Side-chain substitutions in a nanobody against a DP-EP family protein

The starting design was a nanobody (VHH) modelled against a DP-EP family protein from Alteromonadales, where it sat across several strands and a short helix.

Target sequence: MFPQIKRIKSRVLASQGCEPVVQFYDSEQKSWDEEVVLDFNRSGMAIFTLDTDDSADPYIFFGALQKTEDGCNPDTNWDFMINGAGNIICFNNDCQSAQDISVRLTLIQRGDDEFANAIISADPMIKNRPD

Starting binder: QLQLVESGGGLVQAGGSMRLSCAASGSIIDDMIGWHRQAPGKQRELVAAIMSRNTYYDDSVKGRFTISRDNTKNTVYLQMNSLKVEDTAVYYCARKTFGGGKKIYWGQGTQVTVSS

Predicted structure:
């Protein structure tokens, strides 16, 4: 049985007068959205790539959080890895039980205010429905 | 009110090691914690950061510095090895939150001096 591999293109959209947002490419709609749902029915990986090559002060992936209602219940059944360049973040998903996992990706911006300009995404949502 | 207290700075010879500590008065598990430094006449720069299970390092310190945390003690550490004179600076611990009040909270700073 082969693992499911999901590859998601990501970007930071900066607008004048607005805080930057993290967006994910929806290949079916051919559009960028702040939300993305990843459906798994067996173990696999989600791989996010960051499309930011033209920025003078590029963002890079820094980390990920599982969003919980009380903020005190970290889900330890998944791991994240980030490559050395910071433009790829990988999520292992074992899909052992039916559950929804709300994930938020964090990014820092290279440059003068790297820490102050850090941002967090609204998604992904991981929906596990094992076969 | 969460507070950050740095400790561990001082004088060290080049090539030596030093560990800085940043003790938080409350939980930091959902926060980005960073060490910044400011050398005389220079702007404050991010040295290393930690959030969740991931870390970030400035290129000038990769392989020499290690950031870590102990969530049971609400403390973040910066282990500094193979210190160089150019690492001389005031080191600041900072906390960034990602809730409705997106703010940075700074510690008071601790001096690190590397002598040749």
């Amino acid at each position: 049985m082969f693992p499911q591999i999901k590859r998601i293109k990501s970007r930071v959209l900066a607008s004048q007068g607005c805080e930057p947002v993290v967006q994910f490419y929806d290949s079916e709609q051919k559009s960028w959205d702040e939300e993305v749902v990843l459906d798994f029915n067996r173990s696999g990986m989600a791989i996010f790539t960051l499309d930011t090559d033209d920025s003078a002060d590029p963002y890079i992936f820094f980390g990920a959080l599982q969003k919980t209602e009380d903020g005190c219940n970290p889900d330890t059944n998944w791991d994240f890895m980030i490559n050395g360049a910071g433009n790829i973040i990988c999520f292992n998903n074992d899909c052992q039980s039916a559950q929804d996992i709300s994930v938020r990706l964090t990014l820092i911006q290279r440059g003068d205010d790297e820490f102050a300009n850090a941002i967090i995404s609204a998604d992904p949502m991981i929906k596990n429905r094992p076969d | 009110q969460l507070q950050l207290v740095e400790s561990g700075g001082g004088l060290v010879q080049a090539g030596g090691s030093m560990r800085l500590s940043c003790a938080a008065s409350g939980s930091i598990i959902d926060d980005m914690i960073g060490w910044h430094r400011q050398a005389p006449g220079k702007q404050r720069e991010l040295v290393a950061a930690i959030m969740s299970r991931n870390t970030y390092y400035d290129d000038s310190v990769k392989g020499r510095f290690t950031i870590s945390r102990d969530n049971t003690k609400n403390t973040v550490y910066l282990q500094m090895n193979s210190l160089k004179v150019e690492d001389t600076a005031v080191y600041y611990c900072a906390r960034k939150t990602f809730g409705g009040g997106k703010k940075i909270y700074w510690g008071q700073g601790t001096q690190v001096t590397v002598s040749s």

All structures and outcomes here were computed, so they are plausible but untested predictions. Numbering runs sequentially along each chain and follows no antibody scheme.

Binder M32, A49, M51, N54 and Y56 gathered around target F62 on a strand, with N54 hydrogen bonding to its backbone. Binder M32 also reached target F115 on the helix, as did binder H36, A94, K96 and I104. F98, in the binder's CDR3, lay across target T106, A118, I119 and I120.

1. The first mutant was Y56H in CDR2. The tyrosine had rested against target I60, F62, I108 and R110 and hydrogen bonded to R110 and E114. With Y56H in place, the binder was predicted to roughly match the starting design, which was kept. Histidine retained only target F62 and I108, suggesting that the tyrosine's other contacts were dispensable or were offset by small adjustments elsewhere.

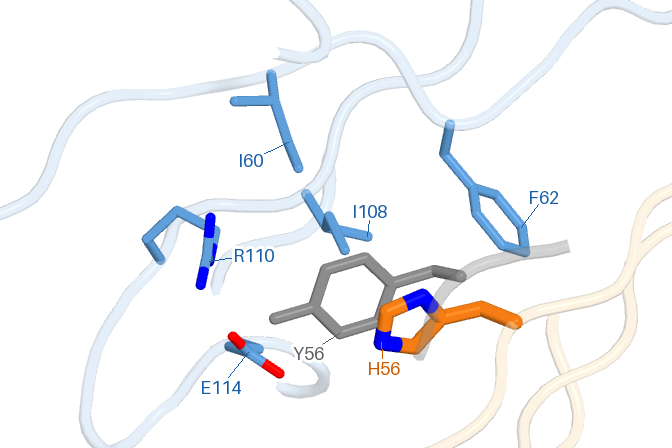
Y56H beside target I60, F62, I108, R110 and E114, with the old side chain gray, the new one orange and target residues blue. Here and below, any dashes link polar atoms that lie close in one sampled model; a bond that most other predictions lack is treated as absent in the text.

2. I50V and R53N came together in CDR2, where I50 had grazed target F62 and R53 had formed a salt bridge with target D79. The pair left predicted binding about as it was and was not retained. V50 stayed marginal, while N53 leaned on target F80. Either the salt bridge was worth little or the new packing made up for it.

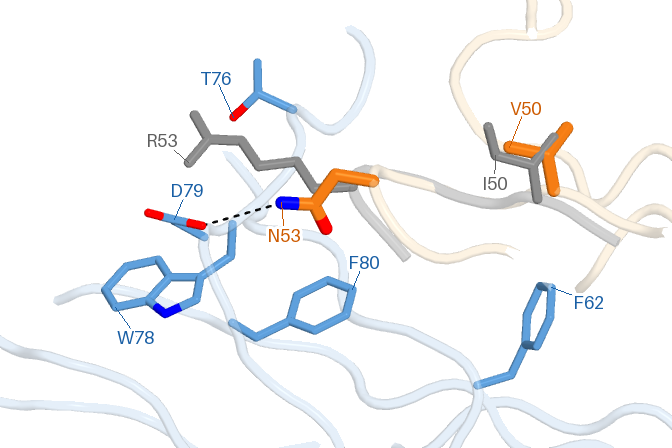
R53N and I50V with target F62, T76, W78, D79 and F80.

3. I33M in CDR1 was paired with G99E in CDR3. The isoleucine had only brushed target F115, and the glycine had no steady contact. The resulting complex was predicted to be tighter, making this the best design so far. E99 formed a salt bridge with target R104, M33 remained peripheral, and binder A49 and K96 picked up contacts with target F115. The charge pairing was a plausible cause, though neither substitution was tested alone.

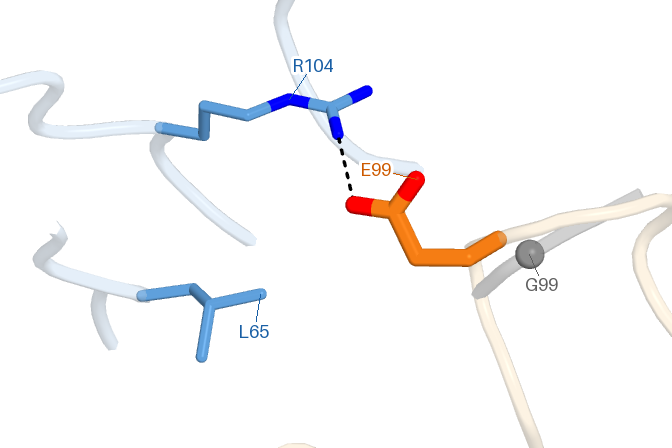
G99E with target L65 and R104.

4. M32Y replaced the CDR1 methionine that lay among target F62, I108, F115 and A118. Adding it was expected to make binding far weaker, so the methionine stayed. The mutant could not be placed reliably on the target. A rigid ring with a polar hydroxyl probably could not fit a hydrophobic space that a flexible chain had filled.

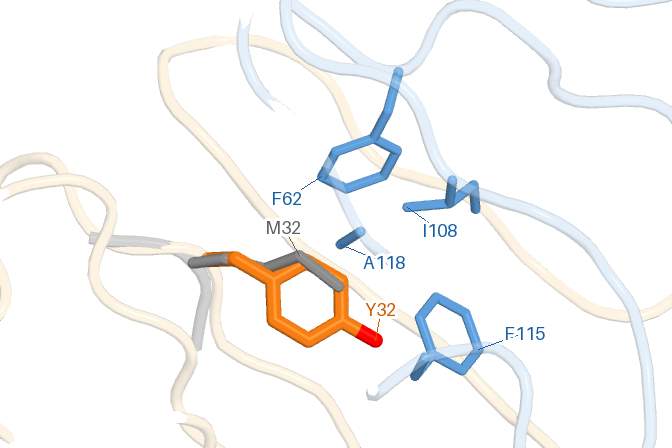
M32Y with target F62, I108, F115 and A118.

5. M32W changed the same methionine, which spanned target F62 and F115. The predicted call was much weaker binding than the best design so far, and the mutant was dropped. Again no dependable pose emerged. Since tryptophan has no hydroxyl, bulk and rigidity seemed the likelier problem for both aromatics.

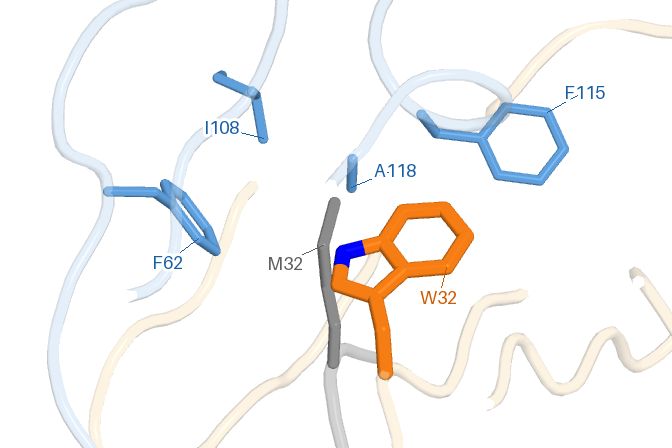
M32W with target F62, I108, F115 and A118.

6. Y56R replaced a tyrosine that by now touched target F62 and I108 and hydrogen bonded to target E114. With arginine in place, the binder was predicted to outperform the best design so far, and it took over. R56 kept both packing partners and formed a salt bridge with target E114. That attraction apparently outweighed the nearby positive charge of target R110.

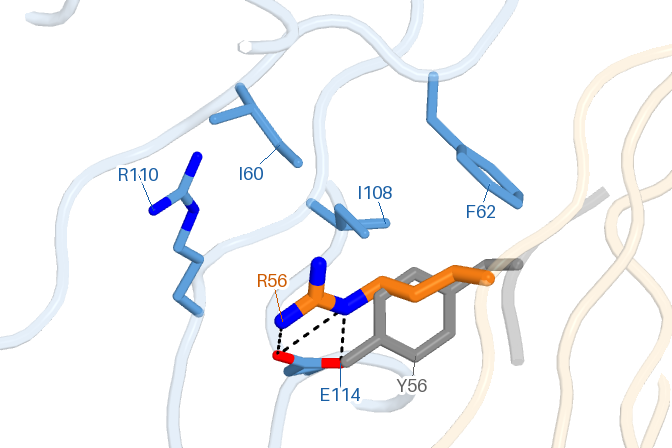
Y56R with target I60, F62, I108, R110 and E114.

7. This mutant combined I29S, R56Q and E99Y. I29 had no steady contact, R56 had engaged target F62, I108 and E114, and E99 by this point only skimmed target L65 and R104. The set weakened modelled binding and was discarded. S29 still made no lasting contact and Y99 settled against target L65 and R104, but Q56 held only target F62. Losing both charge pairing and packing at binder position 56 could explain the result, though the other substitutions may have contributed.

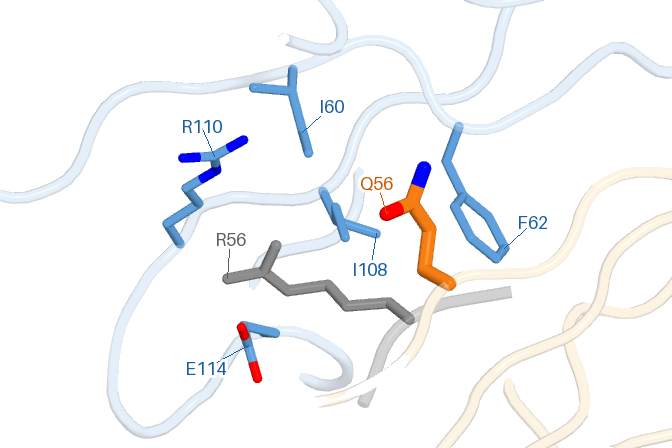
R56Q with target I60, F62, I108, R110 and E114.

8. A94F, K96T and F98N all fell in CDR3. A94 and K96 had touched target F115, K96 had also bonded to the backbone of target A116 and A118, and F98 had covered target T106, A118, I119 and I120. The complex was predicted to be far looser, and none was kept. No trustworthy pose was available to inspect. Crowding at binder position 94 and lost hydrophobic cover at 98 were both reasonable suspects.

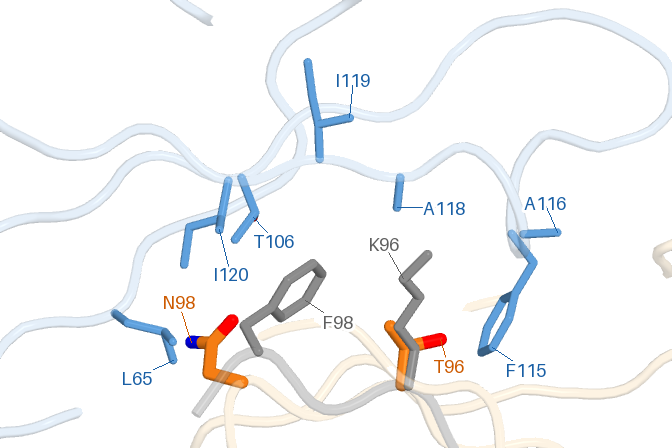
F98N and K96T, laid onto the earlier design's pose, with target L65, T106, F115, A116, A118, I119 and I120.

9. Next came M51Y, K96M and K102S. M51 had contacted target F62, L65 and T106, K96 had held target F115, A116 and A118, and K102 had scarcely reached target E19 and I120. Adding these was expected to weaken binding greatly, so they were set aside. The binder shifted, putting Y51 on target L65 and F80, M96 on target L65 and F115, and S102 on the backbone of target A118. Binder N54 lost target F62, and binder M32 lost target I108. The larger ring may have pushed CDR2 out of position, but its effect was not isolated.

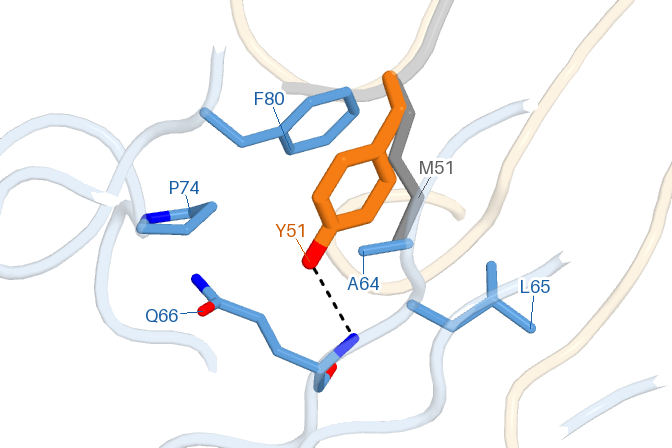
M51Y, with the old binder laid onto the new pose, beside target A64, L65, Q66, P74 and F80.

10. R53S, R56I and K96A each removed a positive charge. R53 had paired with target D79, R56 had paired with target E114 while lying near R110, and K96 had packed and hydrogen bonded around target F115, A116 and A118. The predicted call was improved binding, and this became the best design so far. S53 had no steady partner, I56 lay against target F62, I108 and R110, and A96 still touched target F115. Binder K102 took over the backbone bonds to target A116 and A118. Isoleucine may have offered packing without repulsion, while alanine may have made room for K102.

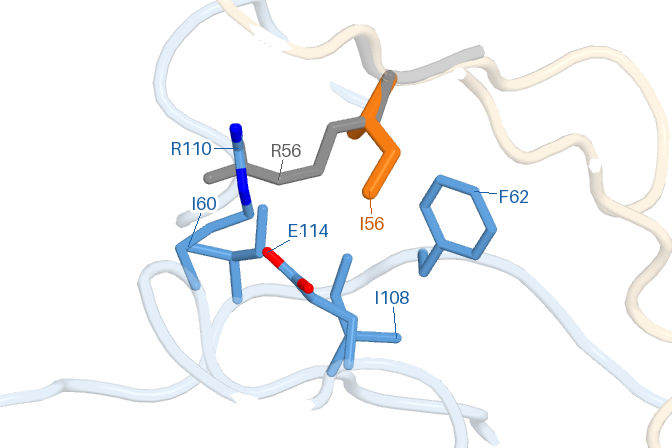
R56I with target I60, F62, I108, R110 and E114.

11. A49I enlarged a CDR2 alanine that touched target F62 and F115. With it in place, the binder was predicted to fall far short of the best design so far, so alanine stayed. Isoleucine touched the same rings, and the contacts alone did not explain the drop. The space between them may have suited little more than a methyl group.

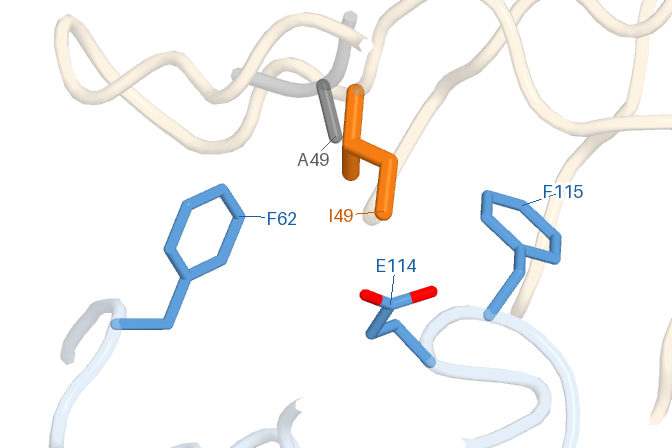
A49I with target F62, E114 and F115.

12. S53R restored arginine where serine had made no steady contact. This CDR2 reversion strengthened predicted binding and was carried forward. R53 now lay against target N77 instead of pairing with target D79, so its reach may have been what helped. The result also implied that mutant 10 owed its gain to R56I, K96A or both.

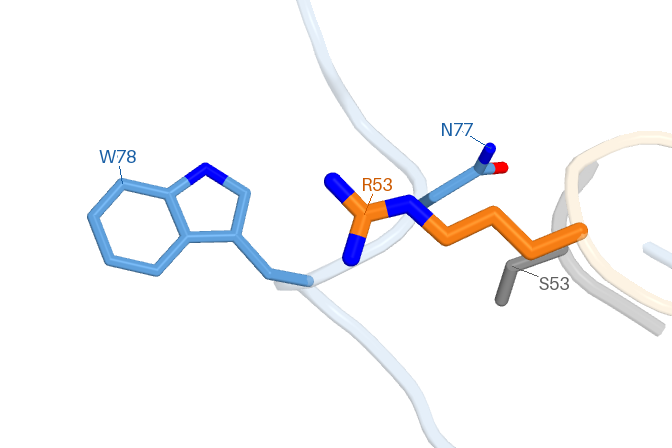
S53R with target N77 and W78.

13. R95L and F98R were made together in CDR3. R95 had only grazed target F115, whereas F98 had covered target T106, A118 and I120. The modelled complex was much looser, and the pair was rejected. L95 remained marginal, but in a shifted pose R98 formed a salt bridge with target E34, bonded to the backbone of target I120 and ran along I120 to A122. Binder M32 lost target I108, and binder A49 lost target F115. The new polar contacts apparently could not repay the disturbed central packing.

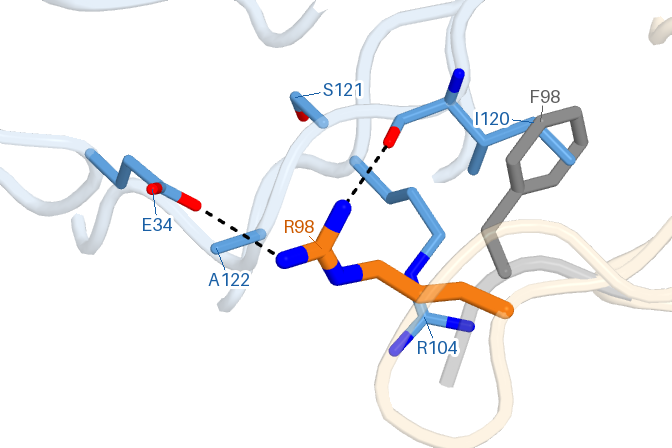
F98R, with the old binder laid onto the new pose, beside target E34, R104, I120, S121 and A122.

14. M33W replaced a CDR1 methionine that hardly reached target F115. Adding it was expected to make binding weaker, and methionine was retained. Tryptophan made equally little contact, so the interface offered no clear explanation. Its bulk might have disturbed the binder's own packing.

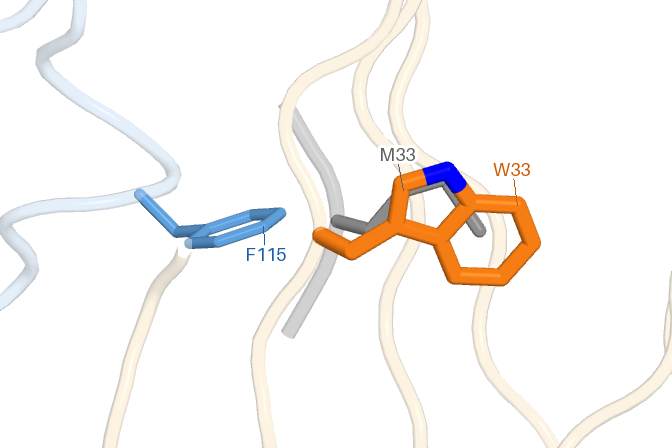
M33W with target F115.

15. A49V, T55Y and A94V each added bulk. A49 had touched target F62 and F115, T55 had brushed target F62, and A94 had rested on target F115. The predicted call was weaker binding, leaving the best design so far unchanged. The new side chains kept those partners, while binder I56 lost target I108 and binder M32 gained target A118. Crowding by the branched valines would fit the A49I result, although no single substitution could be blamed.

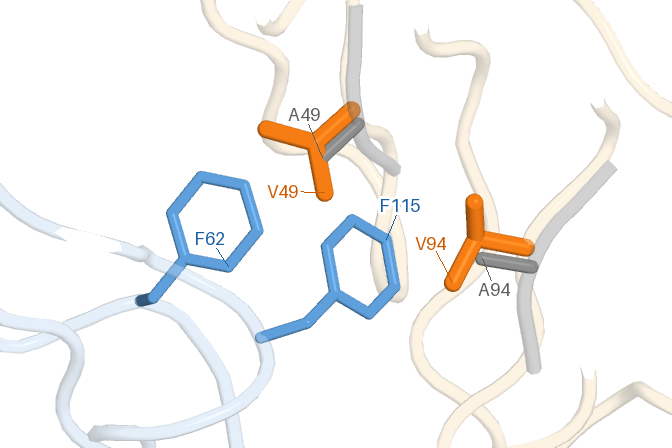
A49V and A94V with target F62 and F115.

16. R53S, A96L and F98W changed residues that had touched, respectively, target N77, target F115, and target T106, A118 and I120. With these in place, the binder was predicted to underperform the best design so far and was not kept. S53 lost its contact, L96 stayed on target F115, and W98 additionally reached target I119. Binder K102 lost its backbone bond to target F115 and its packing on target A118. Serine was already the less favored residue at binder position 53, so the cost of the larger side chains remained uncertain.

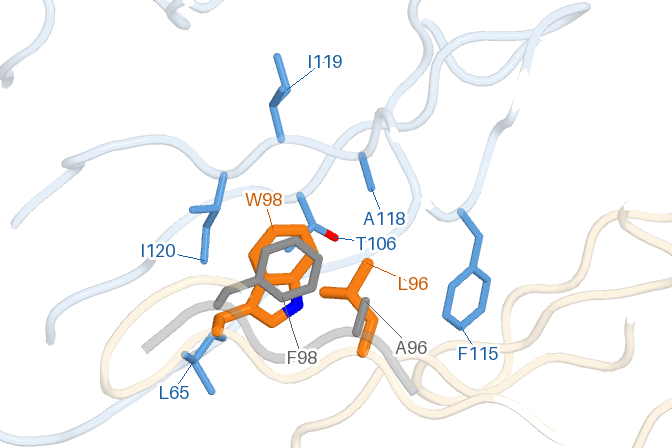
F98W and A96L with target L65, T106, F115, A118, I119 and I120.

The best design overall was mutant 12, carrying I33M, Y56I, K96A and G99E relative to the start. It was predicted to bind far better than the starting design, with a confidently modelled interface.

Final binder: QLQLVESGGGLVQAGGSMRLSCAASGSIIDDMMGWHRQAPGKQRELVAAIMSRNTIYDDSVKGRFTISRDNTKNTVYLQMNSLKVEDTAVYYCARATFEGGKKIYWGQGTQVTVSS

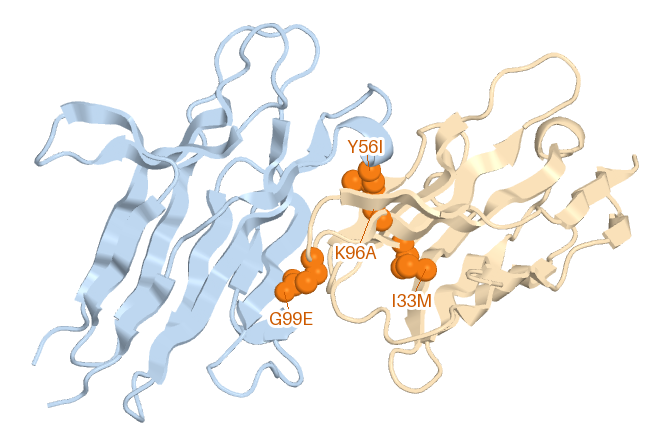
The whole final complex, with the target pale blue, the binder pale orange and side chains that differ from the start as orange spheres.

The predictions favored a close hydrophobic fit around target F62, I108 and F115. On the binder, that meant a flexible methionine at 32 and a small alanine at 49, both supported by single substitutions. Combined substitutions pointed less firmly to methionine at 51, alanines at 94 and 96, and phenylalanine at 98 over target T106, A118 and I120. Binder position 56 did best when it kept contact with both target F62 and I108, as arginine and isoleucine did.

Around that core, the favored binder had N54 and K102 hydrogen bonding to the target backbone, R53 reaching target N77, and D30 pairing with target K67. The predictions argued against aromatics at binder position 32, tryptophan at 33, branched side chains at 49, and combinations that made 98 polar or gained outlying contacts at the expense of the central packing.